User: The target is a SWIM-type domain-containing protein from Fasciolidae: MTNLILVTKSLTDGLMRTFTESFPLNSPLNISDDFLLTVHAVFGKLCHSALDTLERGSVTLEHCPAGRQIYKVESSSGAVQYCSYDAHYCPCLNAEIDSPGVQNTIWCEHLLAVFLATLIGRCKRSMIANDRLGTLIELLYTPDFIALVSPNS
The starting design is an 81-residue minibinder: PSEEERKERRLIRQLMNFVRRFLRAAFKELKKRGADPELFQKLKKKFNALFDEAGEVHPEVGRQGREVGEEVYKEYEEEVN

A model of the two together, with the target as the first chain:
Amino acid sequence: MTNLILVTKSLTDGLMRTFTESFPLNSPLNISDDFLLTVHAVFGKLCHSALDTLERGSVTLEHCPAGRQIYKVESSSGAVQYCSYDAHYCPCLNAEIDSPGVQNTIWCEHLLAVFLATLIGRCKRSMIANDRLGTLIELLYTPDFIALVSPNS
Amino acid sequence: PSEEERKERRLIRQLMNFVRRFLRAAFKELKKRGADPELFQKLKKKFNALFDEAGEVHPEVGRQGREVGEEVYKEYEEEVN
Repeated sequence: MTNLILVTKSLTDGLMRTFTESFPLNSPLNISDDFLLTVHAVFGKLCHSALDTLERGSVTLEHCPAGRQIYKVESSSGAVQYCSYDAHYCPCLNAEIDSPGVQNTIWCEHLLAVFLATLIGRCKRSMIANDRLGTLIELLYTPDFIALVSPNS
Repeated sequence: PSEEERKERRLIRQLMNFVRRFLRAAFKELKKRGADPELFQKLKKKFNALFDEAGEVHPEVGRQGREVGEEVYKEYEEEVN
């Protein structure tokens, strides 16, 4: 399982990098229409949600002095999802029933939003305390606990 | 096979489906841009290197990636020839 997680991240990152190097964007700050069509062909409706997050929401890399990091993805509705892009993990990948025929997928809108935000330079950065980030990481990998502790706030 | 092994096999299938879709999308873009045979060979080499690197960490992913790659390369070659 650990090796599968590692190779999933490295392989998918490598595929995306190979594509962008072979078919250069018109501008480093802009995604071409052709590239967006390709991303849509690969990711389907996840692409629409991820692009909406980039335009109307936010993606923030939260990091701490100890060198750990986590991504905070805020949708246009204000909903917040934390994910560990480095481990290629988002709690929503454990969703039992999300979209027709999709369960335990390797990509979600949050991970795709992190990837795209990083690629086009729209990822925000924020320093947080070591213990706060440690708590976020523990909660990230404890789905039952997160579901019980995360009421509306 | 255990529940963990079944979950791992399912995730590998999903990863291979993603790889297949991605390669098809990349070669569709190549075709749109004139189907340069030199760029095709360069892309093929780069994709295969990624599968071989993946295989050093997870042999089954590397093996299945190579299989998916050959499937898509053959599809593309038949389509443009």
How does it sit on the target?

Advisor: The binder's first helix lays L11, L15, F18, F22 and E29 along a largely hydrophobic surface that includes the target's L4, M16, F19, F23, V42 and I106. Its second helix lies against the target's L11, L15 and T18, while binder V57, H58 and V61 meet the target's N-terminal end. All structures and binding effects here are computed, not measured.

User: Does the E29L mutant bind more tightly than the starting design, our baseline?

Advisor: Yes, it is predicted to bind more tightly. In the first helix, E29 touches the target's F19 and F23 but sits near the like charge of target D34. Leucine contacts all three, and binder R33 gains a salt bridge to D34. Removing the repulsion while offering the aromatic rings a nonpolar neighbor probably explains the gain. E29L joins the baseline.

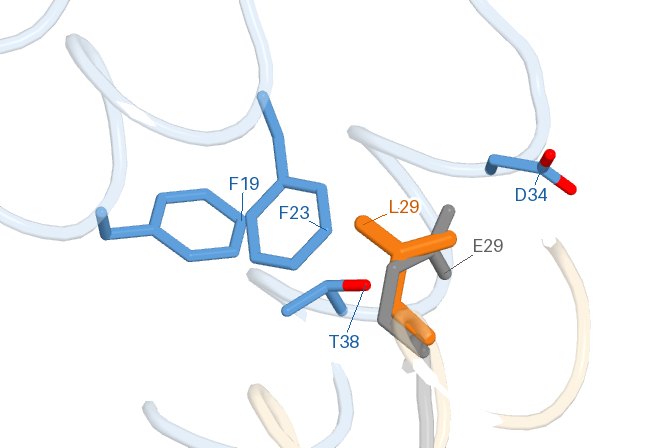
E29L beside target F19, F23, D34 and T38, with the old side chain gray, the new one orange and target residues blue. The close-ups each come from a single predicted structure, whose polar contacts are dashed; only those that persist from model to model count as bonds in the text.

User: Is binding stronger or weaker with V61M?

Advisor: Neither; it is predicted to be about equal. Valine in the third helix touches target V7. The longer methionine also reaches target L4, to no evident benefit, so V61 stays.

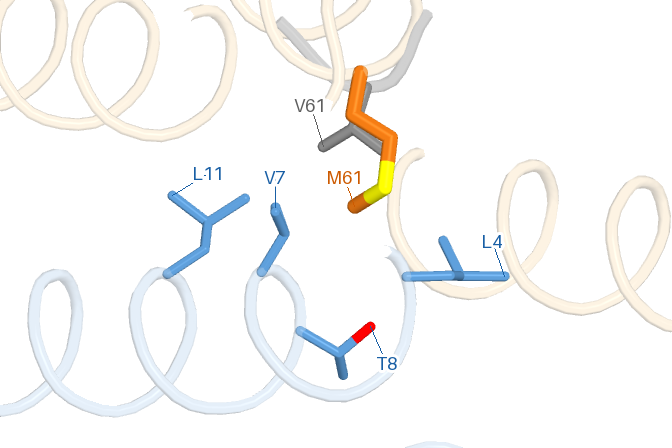
V61M with target L4, V7, T8 and L11.

User: How does V57L compare with the baseline in affinity?

Advisor: Its predicted affinity matches the baseline closely. At the end of the second helix, valine rests against target N3. Leucine leans on target L6 and V7 instead, with a backbone hydrogen bond to N3. The trade seems even, and valine remains.

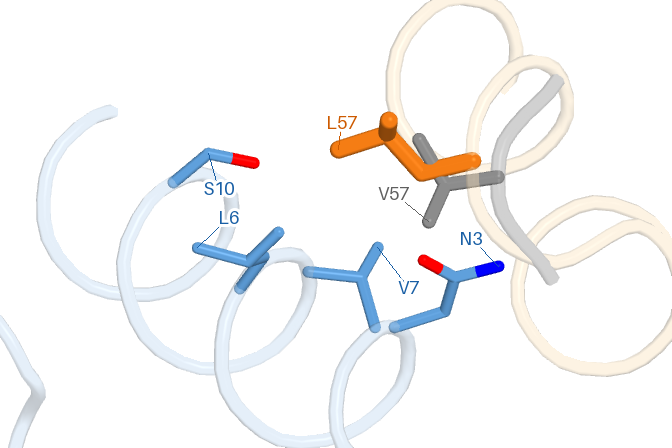
V57L near target N3, L6, V7 and S10.

User: Evaluate A25K against the baseline.

Advisor: It is expected to underperform the baseline. This first-helix alanine only grazes the target's T38, A41 and V42. Lysine presses against A41 and V42, but placing a long, charged side chain beside nonpolar groups may cost more than the contact returns. Alanine stays.

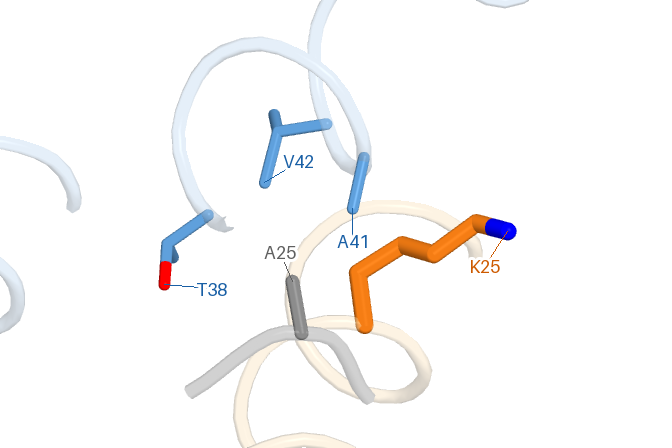
A25K facing target T38, A41 and V42.

User: Does L15Y tighten binding?

Advisor: No, the prediction is looser binding. Binder L15, in the first helix, nestles against target T8, L11 and I106. Tyrosine hydrogen-bonds to T12 and the backbone of T8 and T12, but gives up I106, and binder F18 loses target I106 and W107. The larger ring appears to disrupt packing that the new bonds cannot replace. Leucine is kept.

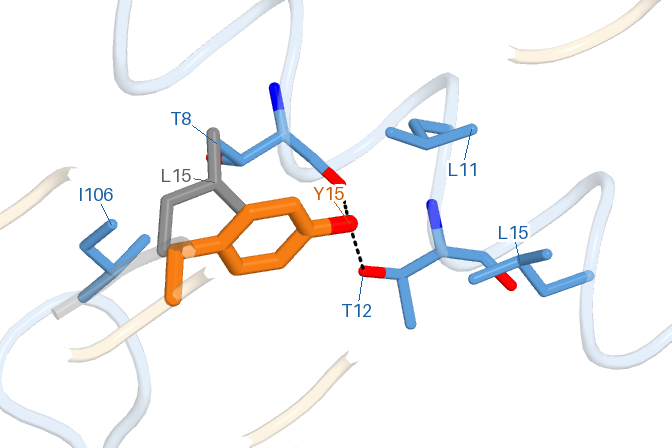
L15Y among target T8, L11, T12, L15 and I106.

User: Which word fits binding with E8I, stronger or weaker?

Advisor: Neither, as the two are modelled about level. Early in the first helix, glutamate and isoleucine alike only brush target M1 and L4, probably too lightly for their chemistry to matter. The baseline is unchanged.

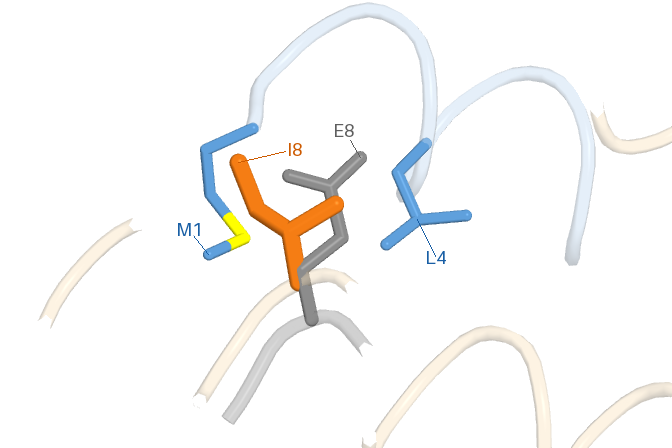
E8I near target M1 and L4.

User: Where does F51G stand in affinity?

Advisor: Its computed affinity is close to the baseline's. The second-helix phenylalanine touches target L11, while glycine makes no lasting contact. That suggests the ring contributes little to binding, though removing it brings no gain and F51 stays.

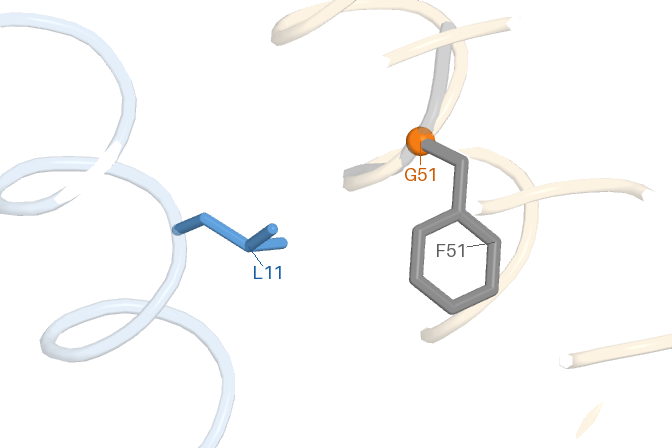
F51G opposite target L11.

User: Assess the effect of R21Q.

Advisor: It is predicted to do worse than the baseline. From the first helix, arginine donates a hydrogen bond to the backbone of target V42. Glutamine hardly reaches that residue, so it is probably too short to supply the bond. Arginine is retained.

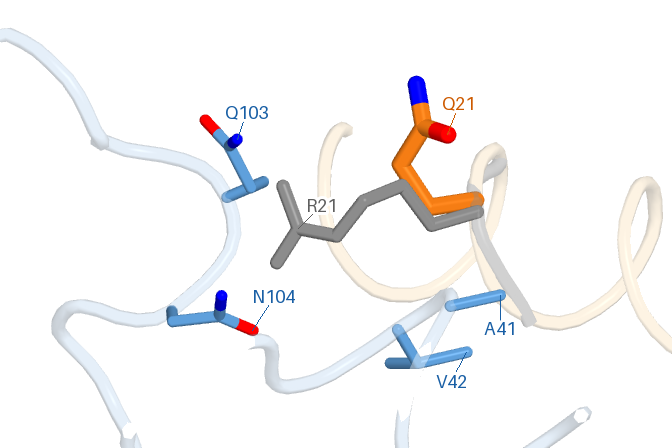
R21Q with target A41, V42, Q103 and N104.

User: Does the F18L mutant hold the target more tightly?

Advisor: No, just as tightly, by prediction. F18, midway along the first helix, sits among target T12, V42, F43, I106 and W107. Leucine keeps only V42 and F43. Elsewhere, binder L11 picks up target I106, and binder L15 loses target L11. A smaller hydrophobic side chain seems adequate, but F18 stays.

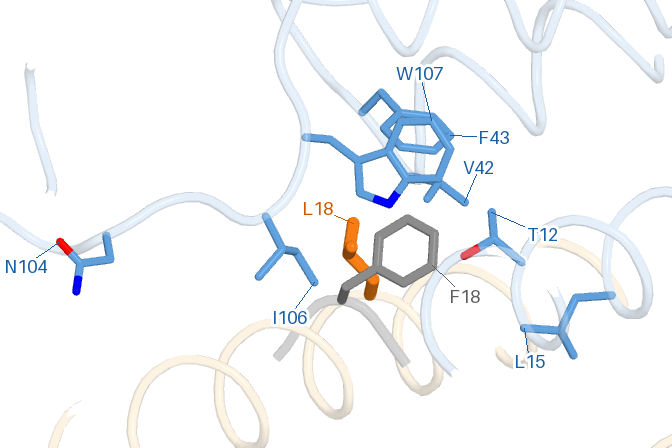
F18L amid target T12, L15, V42, F43, N104, I106 and W107.

User: Stronger or weaker binding for I12L?

Advisor: Neither; the prediction is about even. Both isomers reach from the first helix to target L4, presumably offering much the same nonpolar surface. Isoleucine remains.

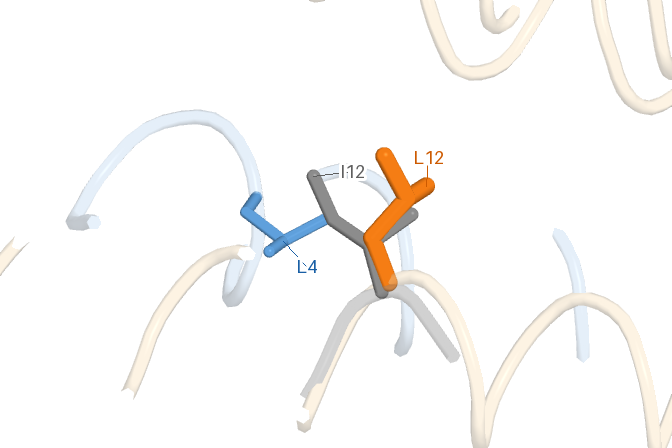
I12L beside target L4.

User: How does the affinity of A54S compare?

Advisor: It is expected to match the baseline closely. Alanine in the second helix skims target V7, and serine skims both V7 and L11. Neither small residue engages the target much, and the mutation is not carried forward.

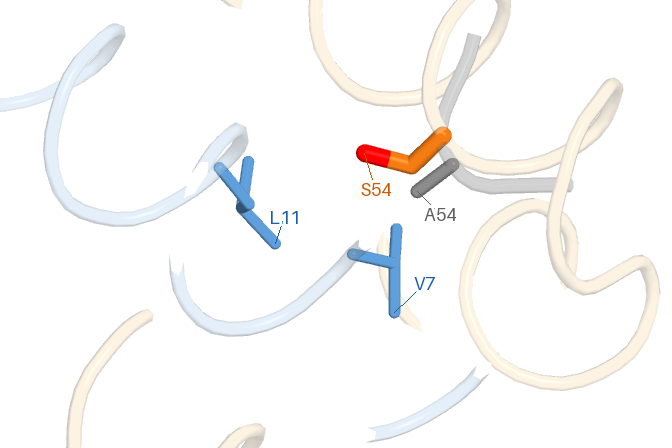
A54S near target V7 and L11.

User: Give me your evaluation of V57T.

Advisor: It is predicted to perform like the baseline. Threonine, similar in shape to valine, keeps the contact with target N3 and shows a backbone hydrogen bond to it. As with leucine, that bond brings no clear advantage, so V57 stays.

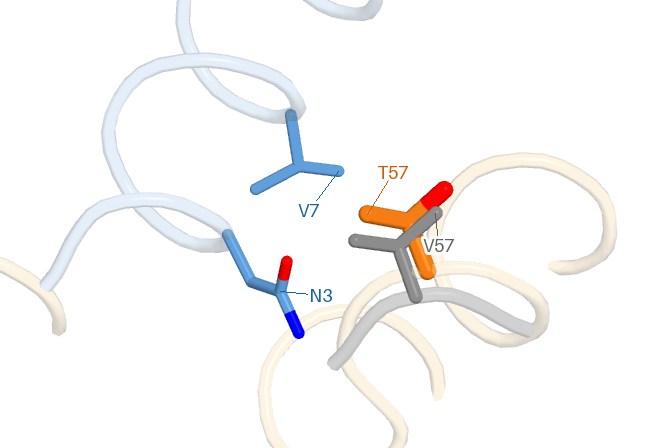
V57T alongside target N3 and V7.

User: Is binding any tighter with F18K?

Advisor: No, it is computed to be less tight. Lysine holds none of phenylalanine's contacts with target T12, V42, F43, I106 and W107. Binder L15 also loses target L11, R21 its hydrogen bond to target V42, and R33 its salt bridge to target D34. Since leucine is tolerated here, the likely problem is a charge in a hydrophobic pocket. F18 is kept.

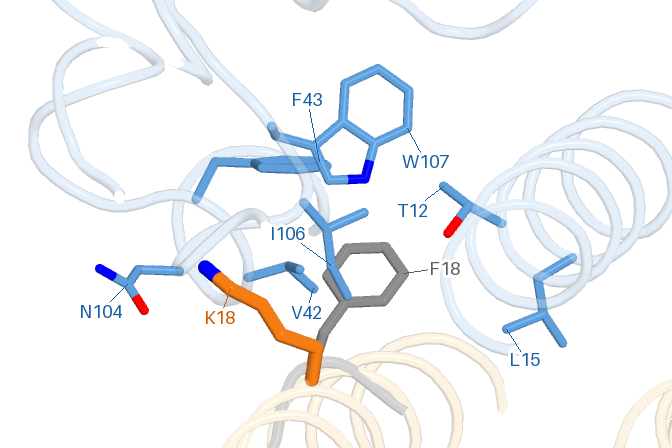
F18K amid target T12, L15, V42, F43, N104, I106 and W107.

User: Would you call binding with F22L stronger or weaker?

Advisor: Stronger, according to the prediction. In the first helix, F22 contacts target L15, M16, F19 and V42. Leucine lets go of V42 but keeps the rest, while binder F18 gains target M16 and binder R21 settles against V42. The smaller side chain may leave its neighbors room to fit more closely. F22L joins E29L in the baseline.

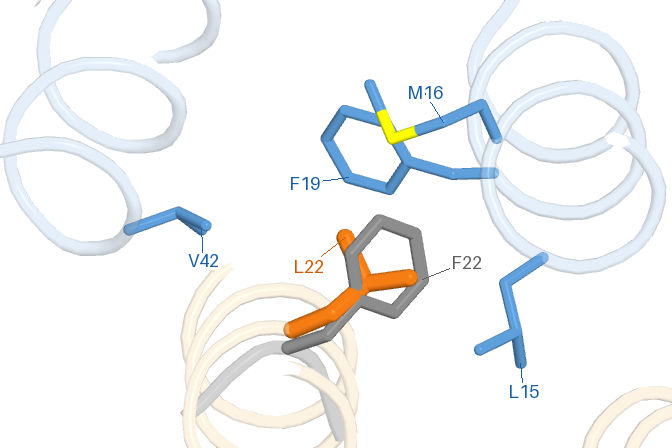
F22L with target L15, M16, F19 and V42.

User: How does R63E compare with that baseline in affinity?

Advisor: The predicted affinities are nearly alike. Neither arginine nor glutamate at this third-helix position makes a persistent contact with the target, which probably explains why reversing the charge matters so little. R63 stays.

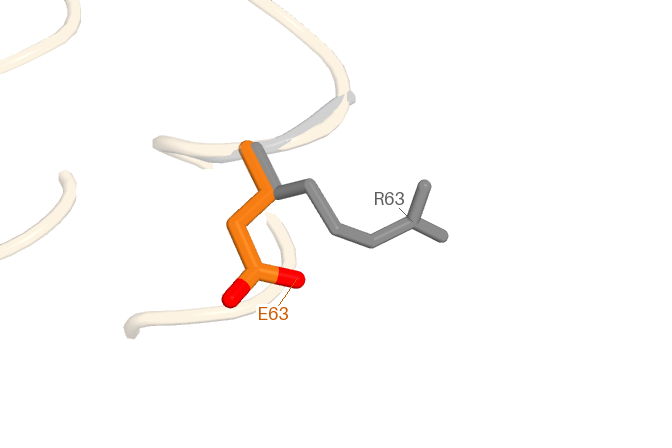
R63E, with no target residue close enough to be drawn.

User: Evaluate how R10I affects the binder.

Advisor: It is expected to match the baseline. Arginine in the first helix hydrogen-bonds to the backbone of target I97, whereas isoleucine has no consistent contact. The contacts do not explain why losing this bond costs so little. R10 is retained.

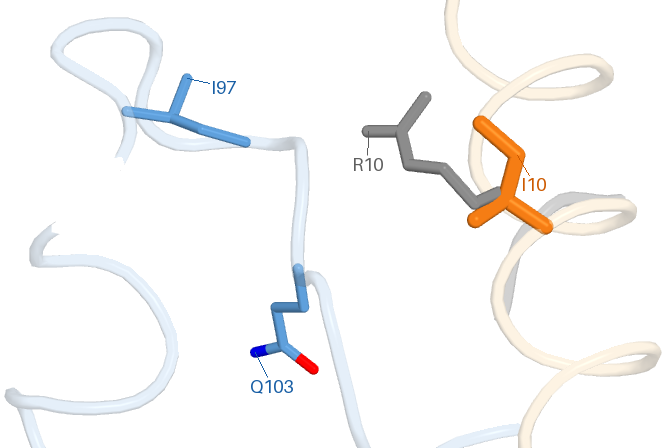
R10I near target I97 and Q103.

User: Which design comes out best overall?

Advisor: The one carrying E29L and F22L, which is predicted to bind far better than the starting design and has a confidently modelled interface.
Its sequence is: PSEEERKERRLIRQLMNFVRRLLRAAFKLLKKRGADPELFQKLKKKFNALFDEAGEVHPEVGRQGREVGEEVYKEYEEEVN

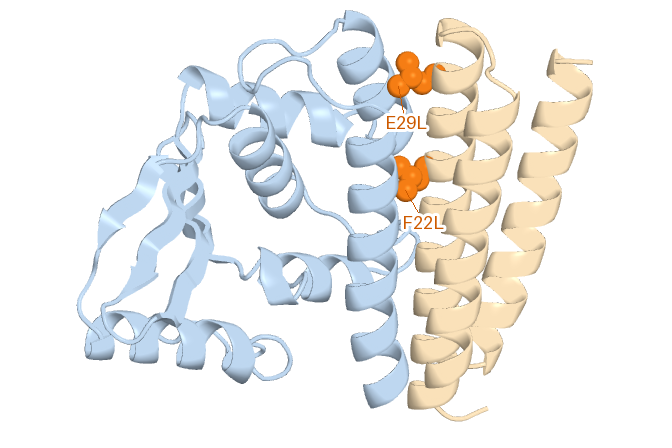
The whole final complex, with the target pale blue, the binder pale orange and the side chains that differ from the start as orange spheres.

User: What does this target want from a binder?

Advisor: The predictions favor a hydrophobic stripe of well-fitted side chains along the binder's first helix. Position 15 does better with leucine than tyrosine against target T8, L11 and I106. Position 18 takes phenylalanine or leucine beside target V42 and F43. Leucine beats phenylalanine at 22, facing target L15, M16 and F19, and beats glutamate at 29, beside target F19, F23 and D34.

Around that stripe, they favor arginine at binder position 21, long enough to reach target V42, and a small residue at 25. Binder R33 pairs with target D34, though its own contribution is untested. Binder positions 8, 10, 12, 51, 54, 57, 61 and 63 tolerate the mutations tried without a predicted gain.

What to avoid, on these predictions, is lysine at 18 or 25, an acidic side chain close to target D34, and extra bulk at 15 or 22, even when it offers more contacts.